# Nanobody design against a polyhydroxyalkanoic acid system protein

The target was a polyhydroxyalkanoic acid system protein, or possibly one domain of it, from the Bacteroidota/Chlorobiota group. The site lay mainly on helices, with a smaller contribution from strands.

Target sequence: MSYFEINYPHKLGANNACEKIRSHLKKLNQEYSDVITQKVENWNGNHGKIDVGIKGFKISCDIEVNDESVKISGDLPPTLFFFRGSIKQKIEEELSEILS

The binder was a nanobody of 122 residues, with three variable loops (CDR1 to CDR3) on a supporting framework.

Starting sequence: QVQLVESGGGSVQAGGSLRLSCAASGSTFSIDAMGWYRQAPGKQRELVAAIFRSGSTNYADFVKGRFTISRDNAKNTVYLQMNSLKPEDTAVYYCKAGHIDDEDGLKFYDYWGQGTQVTVSS

Co-folded model of the target and the binder:
Amino acid sequence: MSYFEINYPHKLGANNACEKIRSHLKKLNQEYSDVITQKVENWNGNHGKIDVGIKGFKISCDIEVNDESVKISGDLPPTLFFFRGSIKQKIEEELSEILS
Amino acid sequence: QVQLVESGGGSVQAGGSLRLSCAASGSTFSIDAMGWYRQAPGKQRELVAAIFRSGSTNYADFVKGRFTISRDNAKNTVYLQMNSLKPEDTAVYYCKAGHIDDEDGLKFYDYWGQGTQVTVSS
């Protein structure tokens, strides 16, 4: 099992940060529509649960949006474990762009 | 075409040290991850250590601070410093490199070296 966790600070407040994150997820769904085989996205307030299927892989993550930070945590299948750090870095780059 | 060239394997006594190197050549892209796997006879290939372009690292539990992975991004070269070697570290060690291509969808490519033997005698 390949666990990852990101804690990213921001000063937007939970509701504003959550709106930006959900809007960005819509853009990613469109951008990667050709590779996404299934997606389940559920939100309970500022807490999101996302399950994504990508050509034989399944990635699950939880997004917890607080007033001063966003916590993203999840599990990667064994076939993606080698890329865990690179995936984390790409997520942090996206967060820096949308939560600045 | 990416090619991985490993070096530094060999035989040592228990408690000794070895340093493995792996240079990647032929890449037209930045390599996102590099690392080492090992395979002992009759066992499955298992991760030893990985290092990412950011410099962050990941180690298997059995390493317990004995091995250190490092990377020279300018040379596309990864190193594994192996200290306090034990007979159970005897295996063929394989270099692995990985690339994430997100320009035309999301694709994960991996590349493997030929392997270098590490033998630790009691």

Residues are numbered sequentially along each chain, without an antibody numbering scheme. All structures and binding outcomes were computed, and none was measured.

## D102Y

The first variant replaced Asp102 in the binder's CDR3 with tyrosine. The starting design had no reliable pose, so no contacts could be assigned to the aspartate.

The variant was predicted to bind more strongly and became the best design so far. Tyr102 made a backbone hydrogen bond to the target's Tyr32 and packed on its Lys90. An aromatic ring can rest against the hydrocarbon stem of lysine, which may have helped settle the loop.

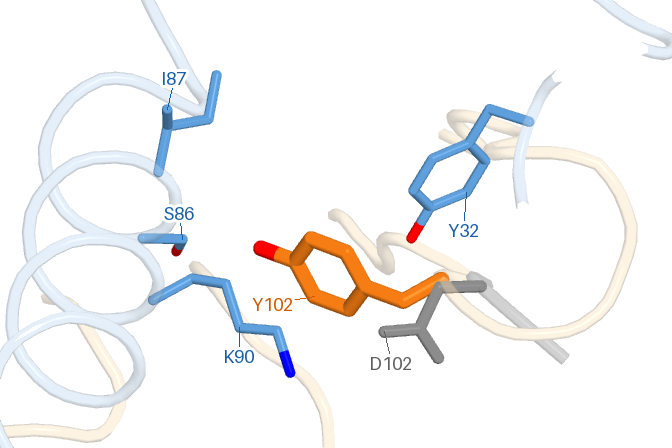
D102Y near target Tyr32 and Lys90, with the old side chain gray, the new one orange and target residues blue. In every panel, a dashed line is a polar contact in that particular model; the discussion ignores those that don't recur across predictions.

## I100Q

Ile100 in CDR3, which packed on the target's Phe83, became glutamine. The resulting binder was expected to stick far worse than the best design so far, and it had no dependable pose. A polar amide was probably a poor substitute for branched hydrocarbon against an aromatic ring.

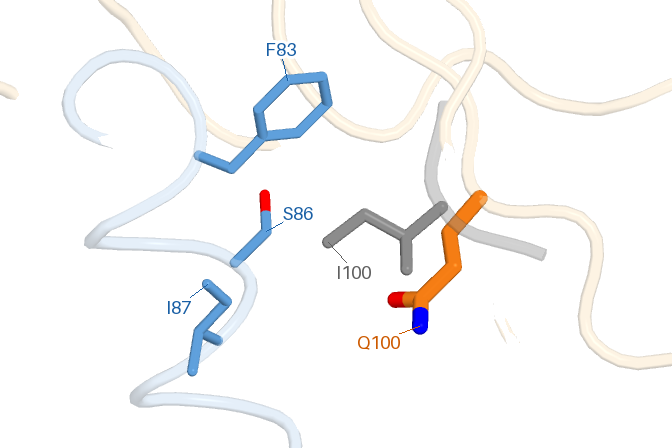
I100Q laid onto the earlier pose, near target Phe83 and Ile87.

## D110W

Asp110 in CDR3 only grazed the target's Phe83. With tryptophan there, predicted binding stayed about the same, and the replacement was not kept. Trp110 did pack on Phe83, so an added contact did not guarantee a gain.

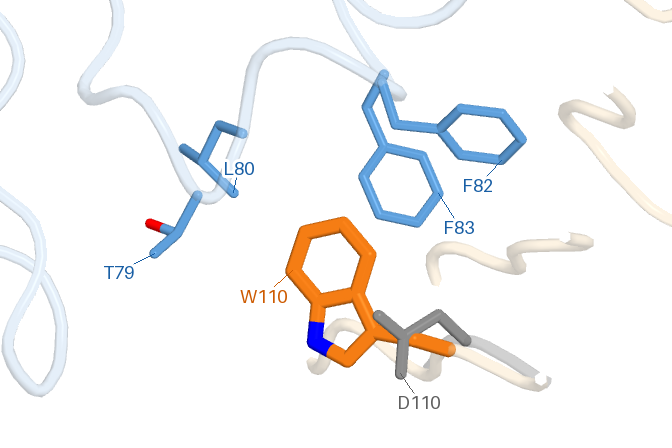
D110W beside target Phe82 and Phe83.

## S54D

Ser54 in CDR2, hydrogen-bonded to the target's Gln89, was changed to aspartate. The model suggested much lower affinity than before and could not place the binder with confidence. Aspartate cannot donate a hydrogen bond as serine's hydroxyl can, and its charge may have been costly here.

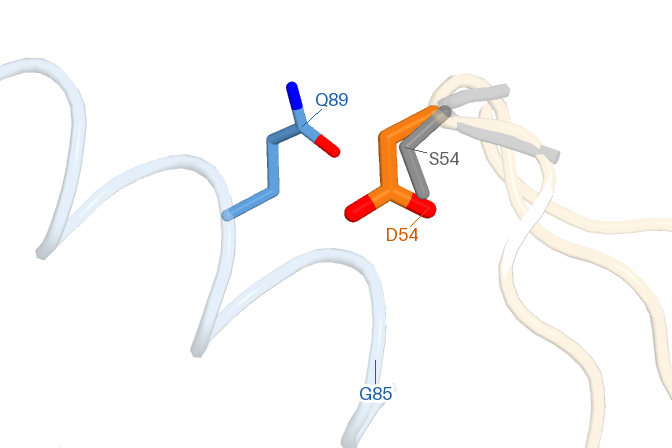
S54D laid onto the earlier pose, near target Gly85 and Gln89.

## G35D

Gly35 in CDR1, in faint contact with the target's Phe82, became aspartate. Compared with the best design so far, this produced far looser predicted binding and no clear pose. Glycine has no side chain, and there may have been little room for one beside the ring, particularly a charged one.

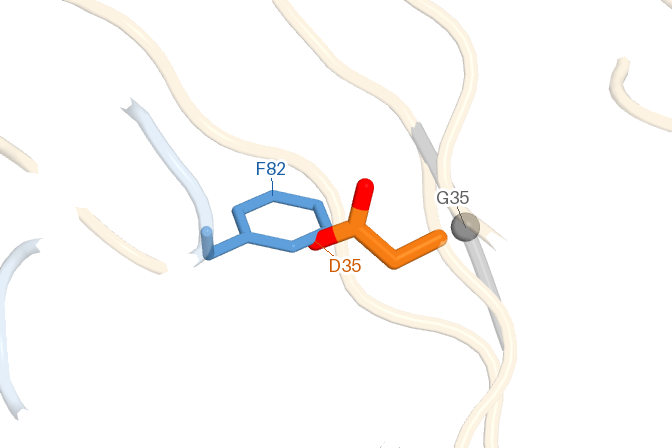
G35D laid onto the earlier pose, beside target Phe82.

## N58D/D110L

Asn58 in CDR2, which hydrogen-bonded to the target's Arg84, became aspartate. Asp110, at the edge of the target's Phe83, became leucine.

The variant was predicted to bind more strongly and took over as the best design so far, with Tyr102 retained. Asp58 formed a salt bridge with Arg84, Leu110 packed on Phe82 and Phe83, and the binder's Phe52 also reached Phe83. Pairing charges and covering aromatic rings were both plausible benefits, but their shares could not be separated.

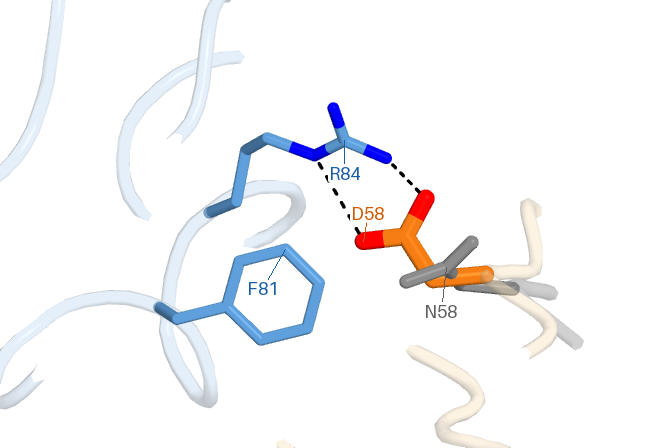
N58D near target Phe81 and Arg84.

## A33L

Ala33 in CDR1, which packed on the target's Phe82, was enlarged to leucine. This binder was expected to hold the target far less well than the best design so far.

Leu33 touched both Phe82 and Phe83, and the binder's Ile100 gained contact with the target's Ile87. However, binder Asp32 lost its backbone hydrogen bond to target Ser86, and binder Phe52 left Phe83. Leucine was probably long enough to push its neighbours out of position.

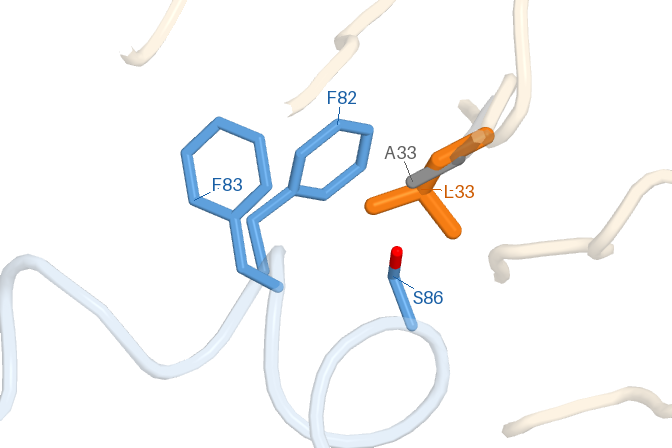
A33L among target Phe82, Phe83 and Ser86.

## D58L/Y102D

The binder's Asp58, paired with target Arg84, became leucine. Its Tyr102, which met target Tyr32 and Lys90, reverted to aspartate. With both applied, predicted binding weakened sharply and no reliable pose remained. A salt bridge and an aromatic contact had been removed together, so this variant alone could not show which mattered more.

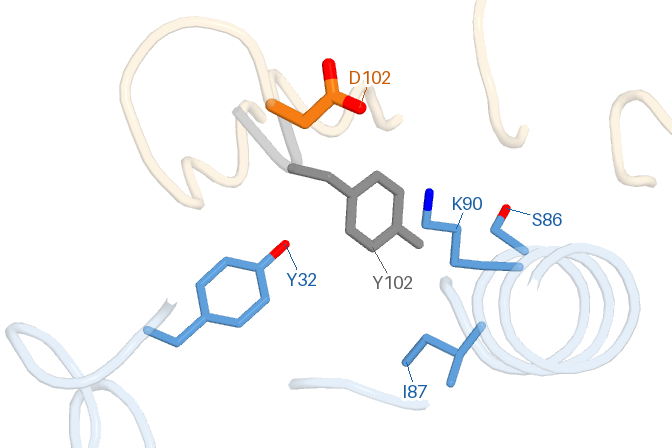
Y102D laid onto the earlier pose, near target Tyr32 and Lys90.

## D58E/K96N

Asp58, the binder's partner for target Arg84, was lengthened to glutamate. Lys96 in CDR3, which packed on target Phe82, became asparagine.

The model put affinity far below that of the best design so far and gave no trustworthy pose. Glutamate kept the charge but may have misplaced it, while asparagine lacked lysine's long stem for packing. Either could have been responsible.

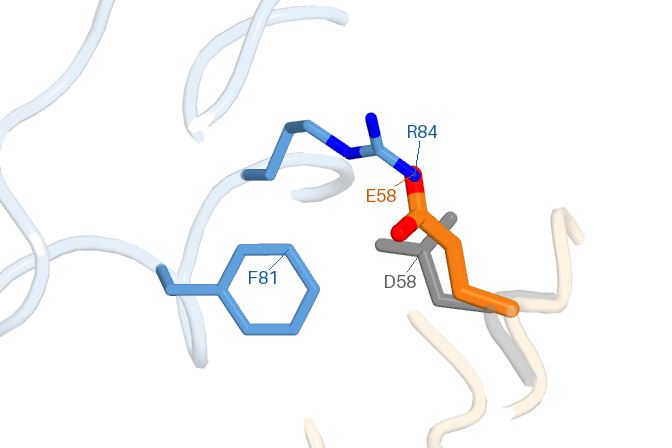
D58E laid onto the earlier pose, near target Phe81 and Arg84.

## A33K/G98L

Ala33, resting on the target's Phe82, became lysine. Gly98 in CDR3, which brushed Phe82 and Phe83, became leucine. Together they produced much looser predicted binding than the best design so far.

The binder adopted a different pose. Lys33 formed salt bridges with the target's Glu94 and Glu97 but lay near the like charge of Lys90, on which Leu98 packed. The two larger side chains probably could not both fit against the phenylalanines, and the new contacts did not compensate.

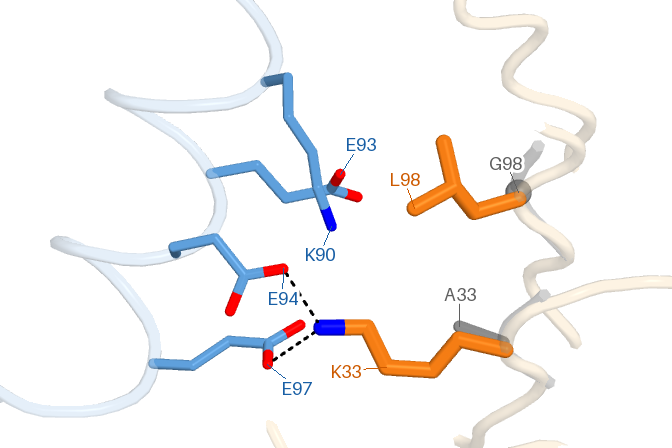
A33K/G98L with the old binder laid onto the new pose, near target Lys90, Glu94 and Glu97.

## Y102D

Here the binder's Tyr102, in contact with target Tyr32 and Lys90, returned to aspartate with no other change. The variant was predicted to bind far more weakly, and its pose became uncertain.

This reversal was therefore enough to account for the result of D58L/Y102D. Aspartate might have seemed a natural partner for Lys90, but packing by the ring appeared to matter more than an opposite charge.

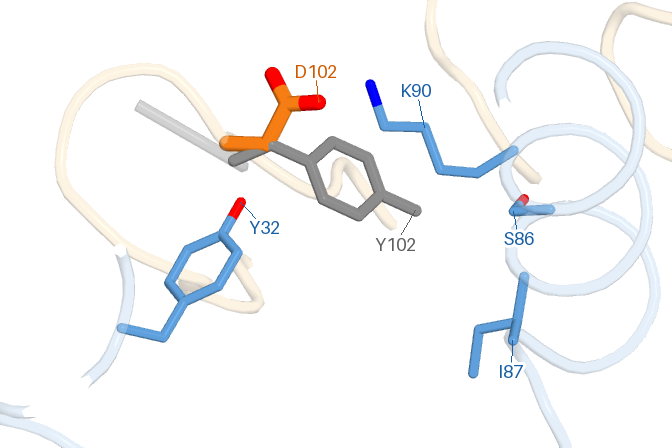
Y102D alone, laid onto the earlier pose near target Tyr32 and Lys90.

## L106D

Leu106 in CDR3, which packed on the target's Tyr32 and Ile54, became aspartate. The binder was expected to stick much less well than the best design so far. It shifted to another pose, where Asp106 just grazed the target's Arg84. Burying a charge against the original nonpolar partners was probably too costly.

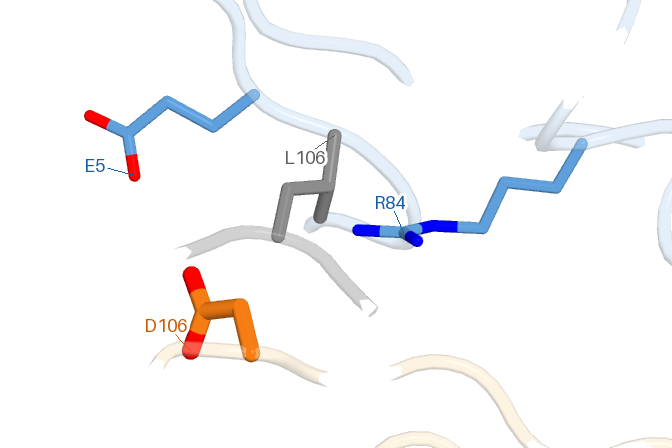
L106D with the old binder laid onto the new pose, near target Glu5 and Arg84.

## D58L

The binder's Asp58, salt-bridged to target Arg84, was replaced by leucine alone. Predicted binding weakened, though less severely than with D58L/Y102D. Leu58 packed on the target's Phe81, which apparently did not repay the lost salt bridge. This supported a real contribution from Asp58.

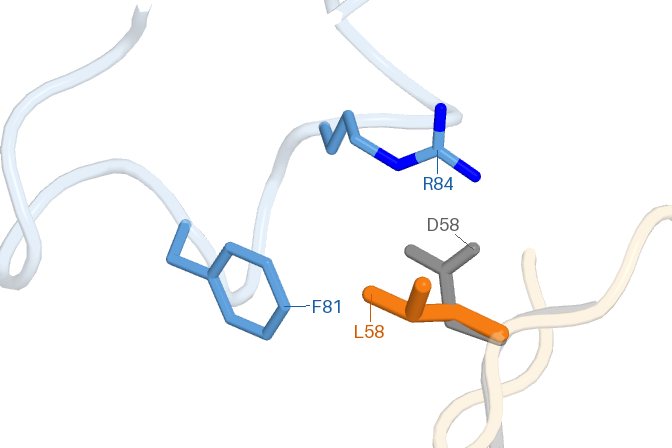
D58L near target Phe81 and Arg84.

## D58Q/I100L

The binder's Asp58, paired with target Arg84, became glutamine, and its Ile100, on target Phe83, became leucine. The model suggested lower affinity than for the best design so far.

Gln58 hydrogen-bonded to Arg84 and packed on Phe81, while Leu100 touched Phe83 and Ile87. The binder's Ala50 and Phe52 gained contact with Phe81, but Phe52 left Phe83. Binder Asp32 now only packed on target Ser86, and both its backbone hydrogen bond and that of Tyr102 were gone. Extra packing seemed a poor trade for these polar links, although neither replacement could be singled out.

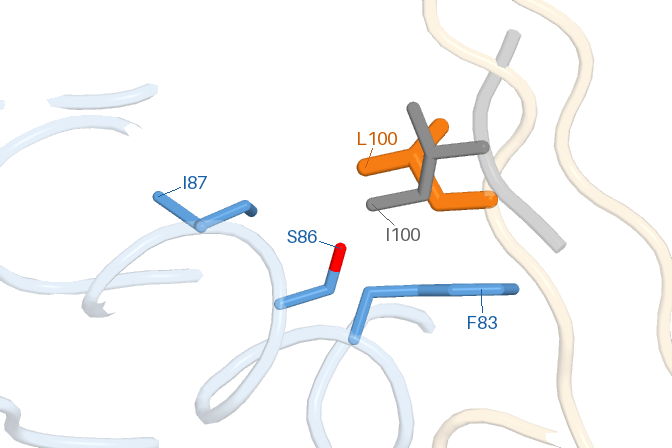
I100L near target Phe83, Ser86 and Ile87.

## A33V

The binder's Ala33, packed on target Phe82, became valine. This produced tighter predicted binding, and the variant became the best design so far.

Val33 reached both Phe82 and Phe83, as leucine had, and the binder's Phe52 again lost contact with Phe83. This time, however, the hydrogen bond from binder Asp32 to target Ser86 survived. The shorter valine probably filled the space without displacing the neighbouring backbone.

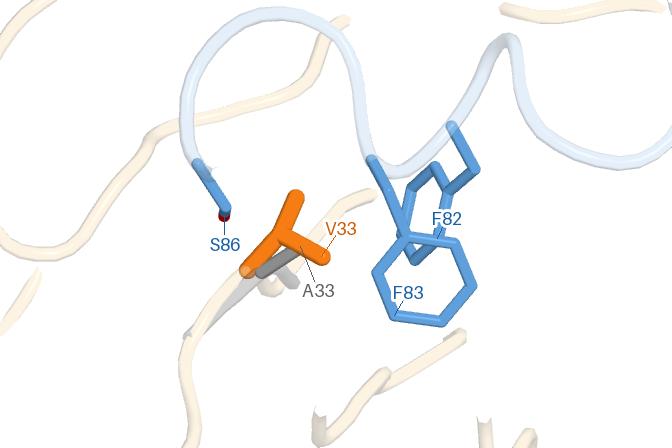
A33V among target Phe82, Phe83 and Ser86.

## G35L

The binder's Gly35, lightly touching target Phe82, became leucine. The variant was predicted to bind far more weakly than the best design so far and lacked a credible pose. Since charged and nonpolar replacements had fared alike, limited space or a backbone need for glycine was a likelier explanation than charge alone.

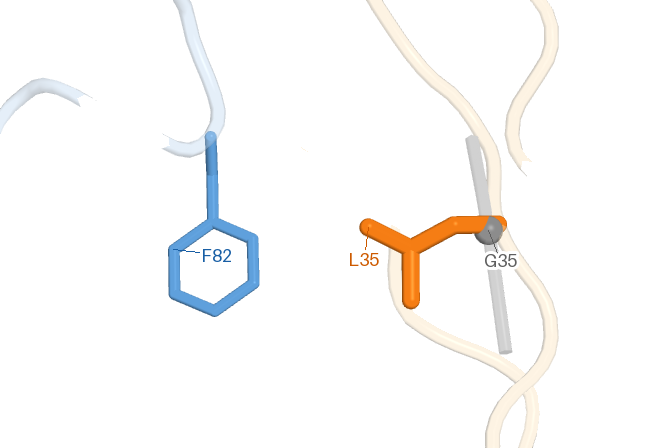
G35L beside target Phe82.

## F52R/K96F

Phe52 in CDR2, which lay against the target's Gly85 and Ser86, became arginine. The binder's Lys96, on target Phe82, became phenylalanine.

This binder was expected to stick far worse than the best design so far, and no pose was convincing. Arginine may have lost the ring's close fit to the helix, or a rigid ring at position 96 may have crowded Phe82. The pairing left the cause open.

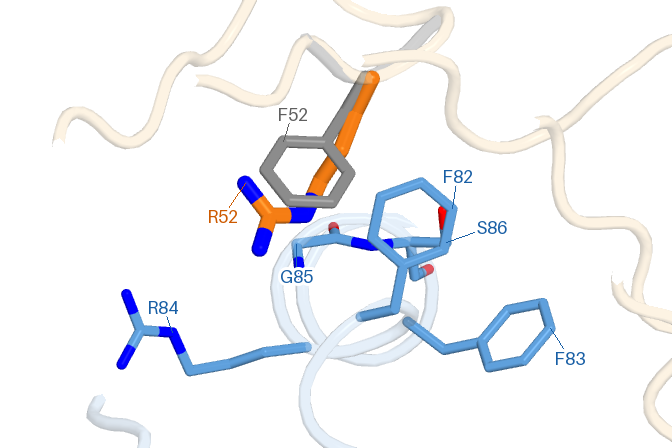
F52R laid onto the earlier pose, near target Arg84, Gly85 and Ser86.

## V33F/F108V

The binder's Val33, touching target Phe82 and Phe83, became phenylalanine. Phe108 in CDR3, which packed on target Phe57, Leu80 and Phe83, became valine.

With both applied, predicted binding fell steeply and the binder could not be placed reliably. Crowding at position 33 would fit the leucine result, but a gap left at position 108 was also plausible.

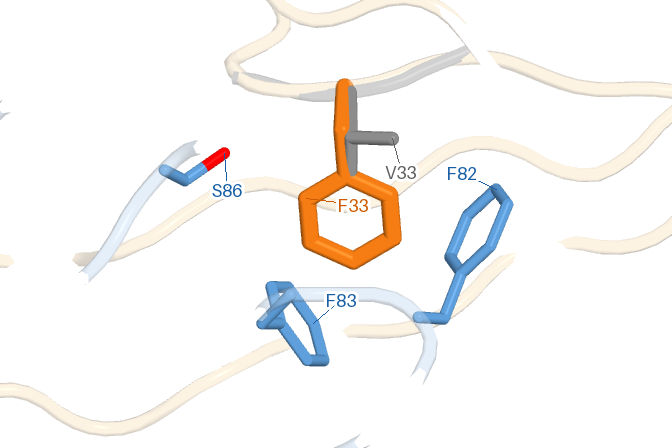
V33F laid onto the earlier pose, among target Phe82, Phe83 and Ser86.

## The final design

The best design overall carried A33V/N58D/D102Y/D110L. It was predicted to bind far better than the start, with moderate confidence in the modelled interface.

Final sequence: QVQLVESGGGSVQAGGSLRLSCAASGSTFSIDVMGWYRQAPGKQRELVAAIFRSGSTDYADFVKGRFTISRDNAKNTVYLQMNSLKPEDTAVYYCKAGHIDYEDGLKFYLYWGQGTQVTVSS

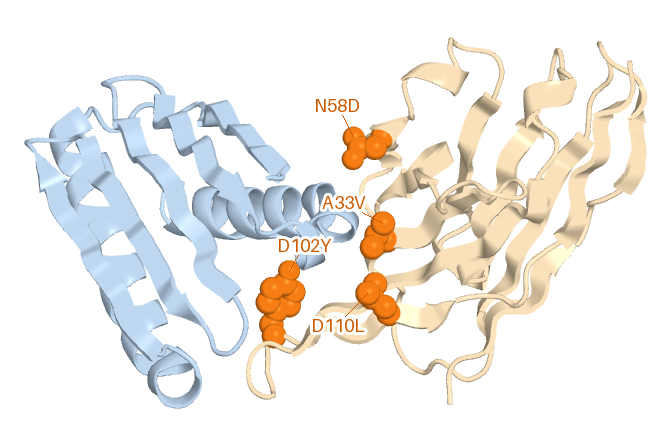
The final complex, with the target pale blue, the binder pale orange and the side chains that differ from the start as orange spheres.

## What the target wanted from a binder

The predictions favored a close nonpolar fit around the target's Phe81, Phe82 and Phe83. From the binder, Leu47 met Phe81, while Val33, Tyr37, Ala50 and the side chain of Lys96 surrounded Phe82. Val33, Ile100, Phe108 and Leu110 covered Phe83. Binder Leu106 packed on target Tyr32, and Phe52 lay along Gly85 and Ser86.

Single replacements gave the clearest guidance. In the binder, they favored a compact hydrophobic residue at 33, glycine at 35, serine over aspartate at 54, an acid at 58 facing target Arg84, nonpolar side chains at 100 and 106, and tyrosine at 102. Keeping Phe52, Lys96, Gly98 and Phe108 looked prudent, but these were changed only in pairs, and the benefit of Leu110 was never isolated.

The predictions disfavored extra bulk at 33 or 35, polar or charged groups in place of nonpolar packing, and added contacts that came at the expense of the Arg84 salt bridge or the backbone hydrogen bonds to the target's Ser86 and Tyr32.